Reading the surface of a MarR regulator through a minibinder

An arginine projects from a helix of our target, with a leucine and a pair of threonines in the same binding site and more arginines around them. The target is a MarR family winged helix-turn-helix transcriptional regulator from Streptomyces, and the binder is a 94-residue minibinder. The structures here are all computed, so every effect on binding is a prediction and not a measurement.

Target: MEPGGLAAEWRPRFLRISQAMRRDTQGLAVTITQGAVLSLLRGGPRSVGELARAEGIRPPSMTQIINRMVELGWVARSGPAVRGSHVEITELGNKVWADVTRERVALLAERMDALSDGDRRTLRAALPVLDKLFGPPIS

Starting binder: PEDDDSSLDLLYYQELLYIIEQIFADLVEAAESGKDSPVLDSKLDDLRFFFYQFEFNFPDEFGKNPLADFLYDFFDNDDDDLAEFVRSYRRRHQ

Modelled complex:
């Protein structure tokens, strides 16, 4: 199987997956990027620069996202203000992460309810391959 | 044709730009209708995600696409006045 041919088939499907996931979660209190930031911070404090690189987002945009999350009480800045503070998850942020994670899993499970048992087994078998392509999941 | 990859890139460009345009239109409508902050936060997050995909894949389109140039300036600025930013765009492109 030609890698270039498979990549060409993947590209539009990735776009549709991205659209679908974002539409499904549009009613949740936590944005997809905010959720990803919370997940990263469960592994310990990180700088805005580290978060920006991990999410593929320019530092000014990540600063705006973090400032919003501080306003919401989900994260806090810690460490010296000089040379950039670290961001860490709060107790409320952990609760928010757990709630939104449960809700997102439930929404995806709802989509999977329409699949046959065979289709679900195919998707499960694909997970190690996705890990090879993109790395293992953060959580 | 030999250049099928170029045709696929054009299709991807068109789909991605369409998505960005739809989200931006939704943002304009939401801002004008006074919709609440979680809806606006979500729409803005989606716009940022798809715009960054556009920026990564089609960096040579800047200077050629007014919406892309406008969004580049918006996301390069940490000013949070979304409503005023949207009104500014409408004034320029009505």
């Amino acid at each position: 199987m030609e890698p270039g041919g498979l990549a060409a088939e993947w590209r539009p499907r990735f776009l549709r997956i991205s659209q679908a996931m974002r539409r499904d979660t549009q009613g949740l209190a936590v944005t997809i990027t905010q959720g990803a930031v919370l997940s990263l911070l469960r592994g310990g404090p990180r700088s805005v620069g580290e978060l920006a690189r991990a999410e593929g987002i320019r530092p000014p945009s990540m600063t705006q996202i973090i400032n919003r999350m501080v306003e919401l009480g989900w994260v806090a800045r810690s460490g010296p203000a000089v040379r950039g503070s670290h961001v860490e998850i709060t107790e409320l942020g952990n609760k928010v992460w757990a709630d939104v994670t449960r809700e997102r899993v439930a929404l995806l499970a709802e989509r999977m309810d329409a699949l046959s048992d065979g289709d679900r087994r195919t998707l499960r078998a694909a997970l190690p391959v996705l890990d090879k392509l993109f790395g293992p999941p953060i959580s | 044709p030999e250049d099928d990859d170029s045709s696929l890139d054009l299709l991807y460009y068109q789909e991605l730009l369409y998505i960005i345009e739809q989200i931006f239109a939704d943002l304009v409508e939401a801002a004008e209708s006074g919709k609440d902050s979680p809806v606006l936060d979500s729409k803005l997050d989606d716009l940022r995600f798809f715009f960054y995909q556009f920026e990564f894949n089609f960096p040579d389109e800047f200077g050629k696409n007014p919406l892309a140039d406008f969004l580049y300036d918006f996301f390069d600025n940490d000013d949070d006045d979304l409503a005023e930013f949207v009104r500014s765009y409408r004034r320029r492109h009505q």

That arginine is the target's R22, and it faces the binder's second helix. Every swap is made in the binder, and each variant is compared with the parent, the best design up to that point.

Problem. Binder D9 forms a salt bridge with target R11. In the binder's third helix, Y72 rests against target R58 and the backbone of F75 hydrogen-bonds to target S61. What does D9P+Y72K+F75H do?

Solution. Predicted binding is far weaker, and no reliable complex emerges. Proline removes a charge partner and can disrupt a helix, while lysine brings positive charge toward an arginine. The three effects cannot be separated.

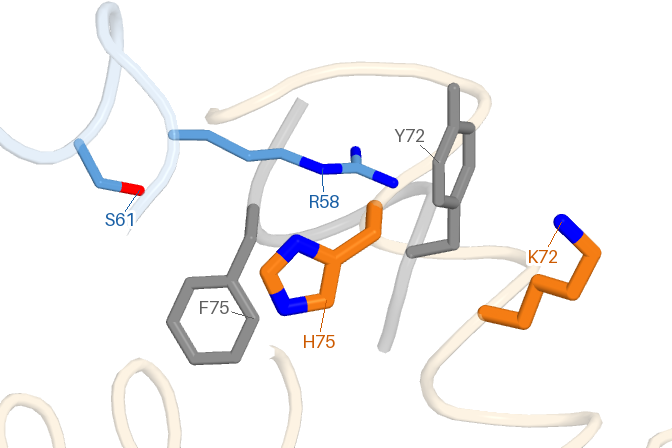
F75H and Y72K near target R58 and S61, with old side chains gray, new ones orange and target residues blue. Only one of the repeated predictions is pictured each time, with dashes for its possible hydrogen bonds; the description keeps to bonds found in a majority of the models.

Problem. Binder R48 lies against target I65, F49 against target S18 and R22, and F50 against target L15, S18, Q19 and R22. How does R48I+F49E+F50I fare?

Solution. It is predicted to bind far worse, with no dependable placement. Losing neighboring aromatic rings probably strips much of the cover from the target helix, though R48I may contribute too.

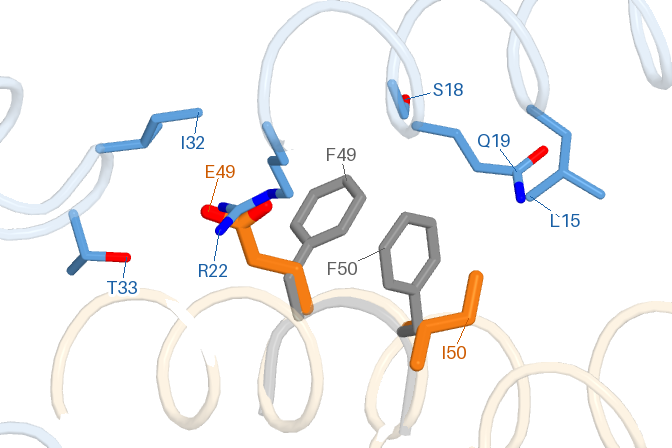
F49E and F50I, overlaid on the parent's pose, with target L15, S18, Q19 and R22.

Problem. Binder D41 pairs with target R68, while Y72 and F75 meet target R58 and S61. What follows from D41N+Y72W+F75L?

Solution. This is a much poorer predicted binder, and its position is uncertain. Each swap looks conservative, but asparagine gives up a charge and the other two change shape. Any of them could matter.

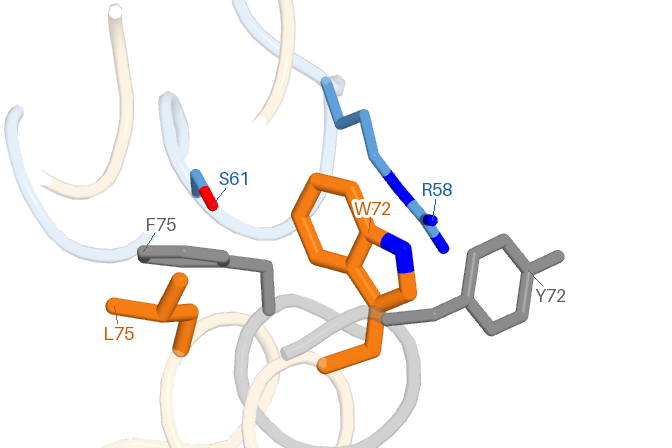
F75L and Y72W beside target R58 and S61.

Problem. Binder Q14 has no steady target contact, Y52 leans on target I57, and the backbone of loop residue D78 hydrogen-bonds to target Q64. What should we expect of Q14A+Y52N+D78A?

Solution. The variant is predicted to bind better and becomes the parent. N52 hydrogen-bonds to the backbone of target G56, A78 sits against target T63, and the backbone of binder F74 now bonds to target Q64. A14 stays clear of the target. Smaller side chains may let this edge settle closer, but no single swap can be credited.

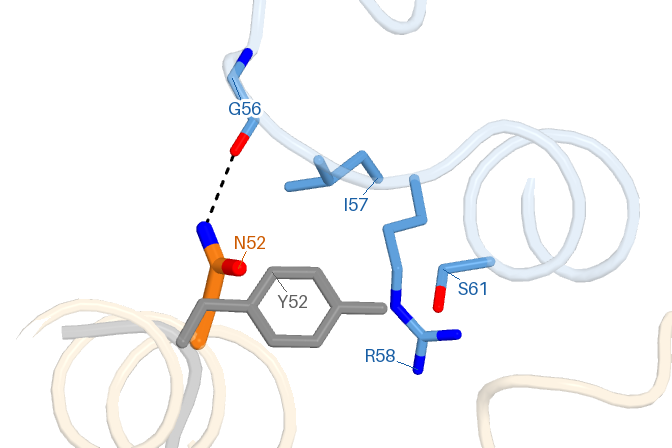
Y52N among target G56, I57, R58 and S61.

Problem. Binder F49 covers target S18 and R22. Can the acid introduced by F49D take its place?

Solution. The swap is predicted to destabilize the complex severely, leaving no trustworthy arrangement. An acid near an arginine sounds attractive, but aspartate is short and costly to shield from water. The ring's broad nonpolar face is probably what this spot needs.

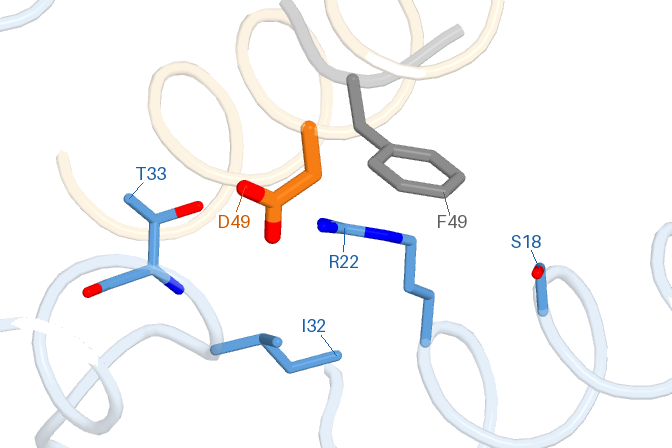
F49D, overlaid on the parent's pose, with target S18, R22, I32 and T33.

Problem. Binder D80, in a loop, only grazes target Q64. What comes of D80A?

Solution. Predicted binding is stronger, and we carry the swap forward. A80 grazes the same glutamine, so the contacts do not explain the gain. Removing a charge from an acid-rich loop might ease repulsion within the binder.

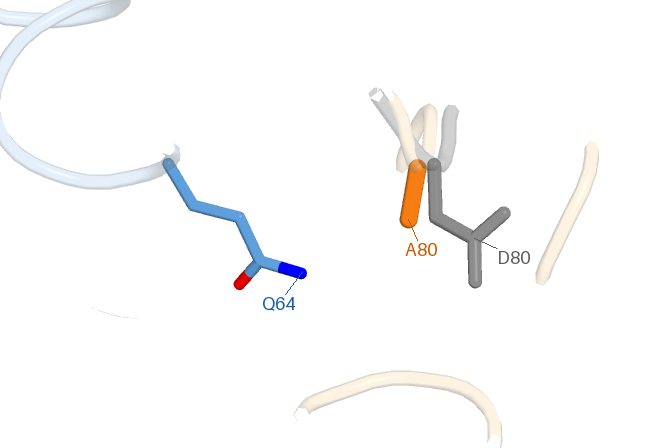
D80A near target Q64.

Problem. In this parent, binder Y72 both rests on and hydrogen-bonds to target R58. How does Y72D compare?

Solution. It is predicted to bind more tightly and becomes the parent. D72 makes a salt bridge and a backbone hydrogen bond with target R58. This loop arginine apparently prefers a charge partner to a ring, and neither the earlier lysine nor the tryptophan could supply one.

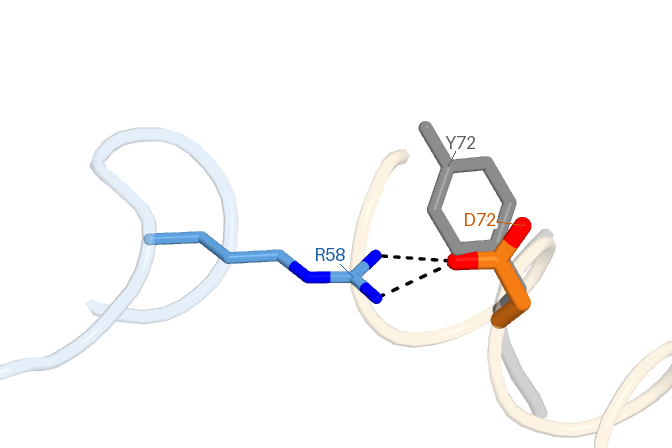
Y72D next to target R58.

Problem. Binder D41 and E55 pair with target R68 and R58, respectively. Binder D45 pairs with target R22, touches target T31, and hydrogen-bonds to the side chain and backbone of target T33. What happens with D41T+D45S+E55R?

Solution. Predicted binding falls steeply, and the binder finds no convincing seat. Acids facing arginines are removed together, and one becomes positive. Lost charge complementarity is the likely cause, though we cannot apportion it.

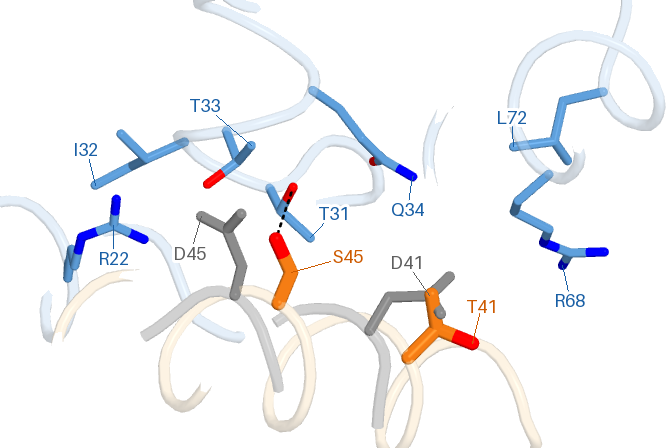
D45S and D41T with target R22, T31, T33 and R68.

Problem. Binder N57 hydrogen-bonds to target R11. What is the effect of N57M?

Solution. Predicted binding is about the same, and the parent stays. M57 has no steady target contact, which suggests that the hydrogen bond adds little. Exposed polar groups can often bond to water just as well.

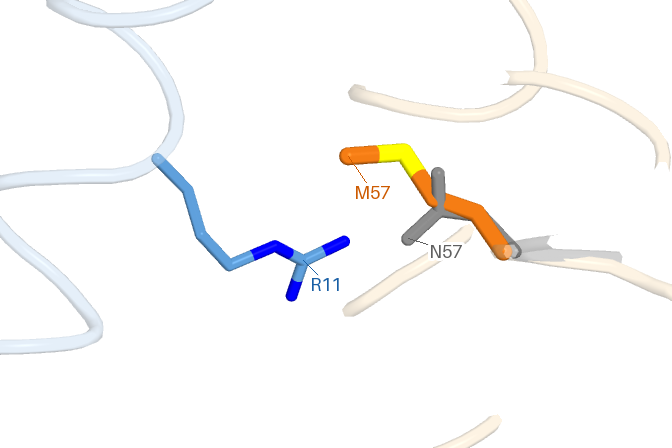
N57M near target R11.

Problem. Binder D45 links target R22 with target T31 and T33. What does D45S do by itself?

Solution. It is predicted to bind far more weakly, without a credible docked structure. Serine can hydrogen-bond, but it is shorter and uncharged, so it probably cannot hold the arginine and the threonines together. This swap alone suffices for a large loss.

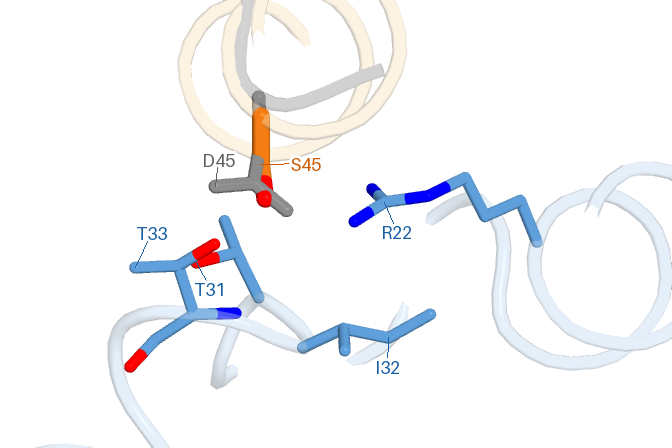
D45S, overlaid on the parent's pose, with target R22, T31, I32 and T33.

Problem. Binder S42 skims target Q26, G27 and T31, D45 ties target R22 to T33, and E55 pairs with target R58. How does S42V+D45F+E55I fare?

Solution. The result is a far poorer predicted binder with no settled position. Nonpolar side chains cannot replace salt bridges or hydrogen bonds. Losing D45 may be enough, although the other swaps are not tested separately.

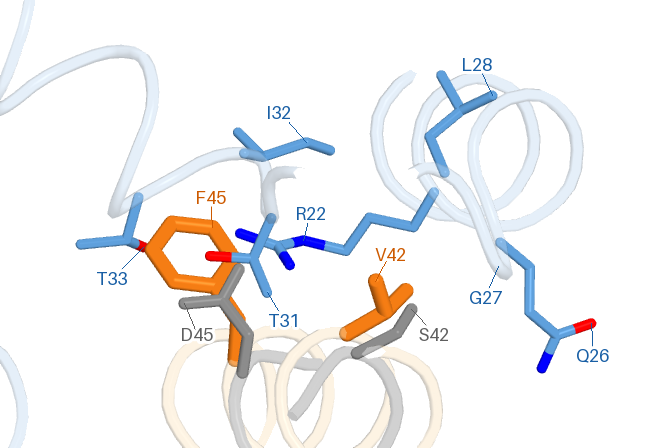
D45F and S42V, overlaid on the parent's pose, with target R22, Q26, T31 and T33.

Problem. Binder D41 pairs with target R68, F49 lies on target S18 and R22, and the backbone of F75 bonds to target S61. What about D41N+F49L+F75S?

Solution. These swaps are predicted to destabilize the complex greatly, and no clear binding mode remains. Leucine keeps the nonpolar character of F49 without its flat face, but with a charge and another ring also gone, we cannot judge leucine alone.

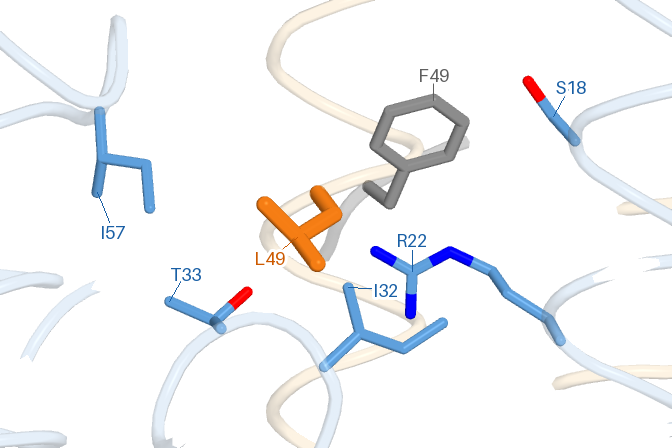
F49L, overlaid on the parent's pose, with target S18, R22, T33 and I57.

Problem. Binder P38 brushes target G27 and L28, S42 brushes target Q26, G27 and T31, and D46 forms a salt bridge with target R22. What does P38A+S42N+D46S give?

Solution. The variant is predicted to bind better, so it is our new parent. N42 hydrogen-bonds to the backbones of target Q26 and L28 and nestles against target Q26 and T31. A38 lightly meets target A29 and R68. S46 hardly reaches target R22, while binder D45 gains a backbone hydrogen bond to it. Asparagine's longer reach may help, though the swaps share the credit. The D46 salt bridge is dispensable in this combination.

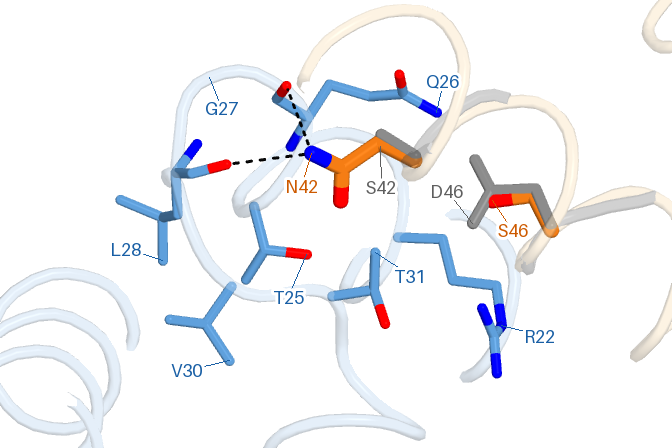
S42N and D46S with target R22, Q26, L28 and T31.

Problem. Binder L16 sits against target L15, while the backbones of binder F75 and N77 bond to target S61 and Q64, respectively. What follows from L16N+F75A+N77H?

Solution. Predicted binding is much weaker, and the complex cannot be modelled with confidence. Asparagine suits a leucine neighbor poorly. Backbone bonds could survive a swap in principle, but the F75 ring may help position its helix. The causes remain entangled.

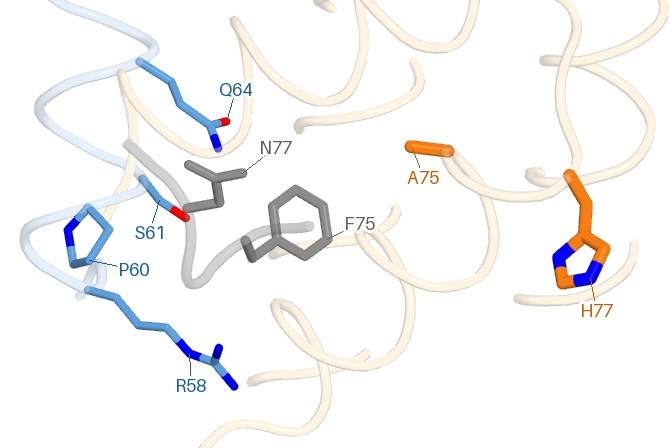
F75A and N77H, overlaid on the parent's pose, with target R58, P60, S61 and Q64.

Problem. Binder L16 touches target L15, D45 engages target R22, T31 and T33, and F49 covers target S18 and R22. How does L16Y+D45E+F49E compare?

Solution. It is predicted to bind far worse, with no reliable orientation. Glutamate keeps the charge of D45 but may overshoot its partners. An acid at binder position 49 could explain the loss by itself, as F49D suggests.

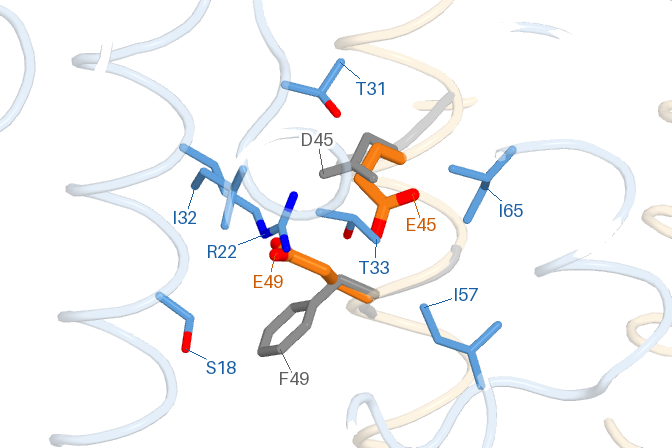
D45E and F49E, overlaid on the parent's pose, with target S18, R22, T31 and T33.

Problem. Binder E15 rests on target L15, while binder L11 and A30 have no steady target contacts. What does L11A+E15D+A30L do?

Solution. Predicted binding is essentially unchanged, and we keep the parent. D15 only skims target L15, and A11 and L30 remain off the interface. Binder K43 and S46 gain hydrogen bonds to target Q26 and R22, respectively, so small gains and losses may cancel.

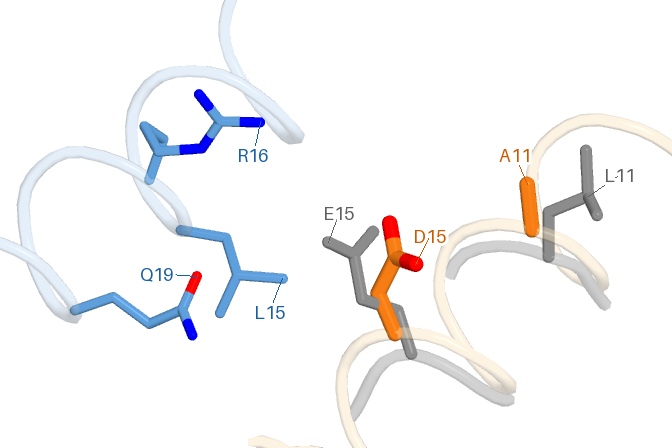
E15D and L11A with target L15, R16 and Q19.

Problem. Binder S88, in the fourth helix, has no steady target contact. What comes of S88E?

Solution. The variant is predicted to bind about as well as the parent and is not kept. E88 also lacks a partner. An added acid apparently offers little away from the target's arginines.

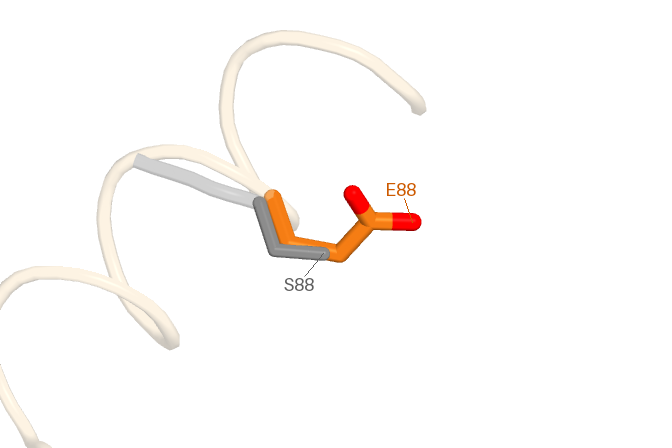
S88E, with no target residue close enough to be drawn.

Problem. Binder S46 makes only glancing contact with target R22. What should we expect of S46Y?

Solution. It is predicted to bind more weakly, so the parent stays. Y46 does lie against target R22, but binder F50 loses its contact with that arginine and D45 loses its backbone bond to it. The salt bridge from binder D9 to target R11 also goes. The ring probably crowds out more useful partners.

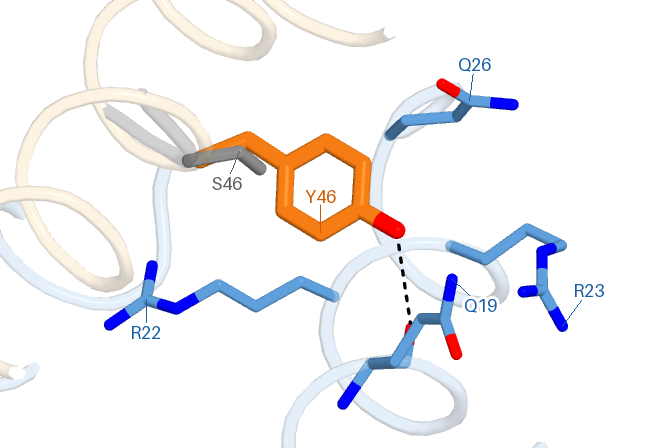
S46Y among target Q19, R22, R23 and Q26.

Problem. Binder F49 lies across target S18 and R22. How does the uncharged glutamine of F49Q fare there?

Solution. Predicted binding is far weaker. Q49 hydrogen-bonds to target T33, binder R48 bonds to target Q64, and binder N52 meets target I57. However, binder Y12, I19 and N42 lose their packing against target L15, Q19 and Q26, respectively. Since a neutral polar residue also fares badly, the loss with aspartate probably reflects the missing ring and not just added charge.

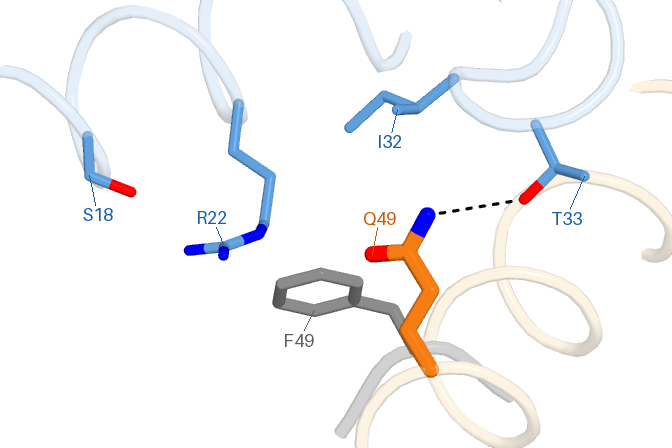
F49Q with target S18, R22, I32 and T33.

The best design overall carries Q14A+P38A+S42N+D46S+Y52N+Y72D+D78A+D80A. It is predicted to bind far better than the starting binder, and its interface is modelled with confidence.

Final binder: PEDDDSSLDLLYYAELLYIIEQIFADLVEAAESGKDSAVLDNKLDSLRFFFNQFEFNFPDEFGKNPLADFLDDFFDNADADLAEFVRSYRRRHQ

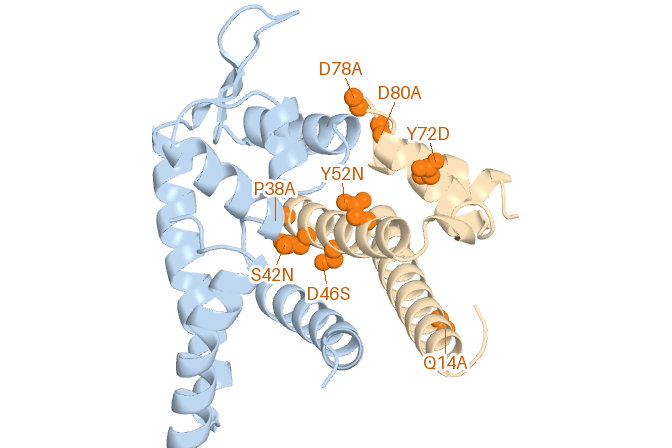
The whole final complex, with the target pale blue, the binder pale orange and side chains that differ from the start shown as orange spheres.

What does this target want? The predictions favor an aspartate at binder position 45, joining target R22 to T31 and T33, and a phenylalanine at 49, over target S18 and R22. Single swaps support both. Binder F50, Y12, L16 and I19 extend the nonpolar cover along the target's L15 helix, although none is tested alone.

Around that center, the predictions favor acids that directly face arginines: binder D72 with E55 and D76 at target R58, D41 at target R68, and D9 at target R11. Of these, only D72 is isolated. The favored design also has asparagine at 42 reaching the target backbone, a small residue at 46, and alanines at 78 and 80. It keeps F75, which is only ever replaced in variants with much weaker predicted binding.

The predictions argue against polar replacements for F49, removing the D45 carboxylate, crowding target R22 with a ring at binder position 46, and stripping acids away from the arginines they face.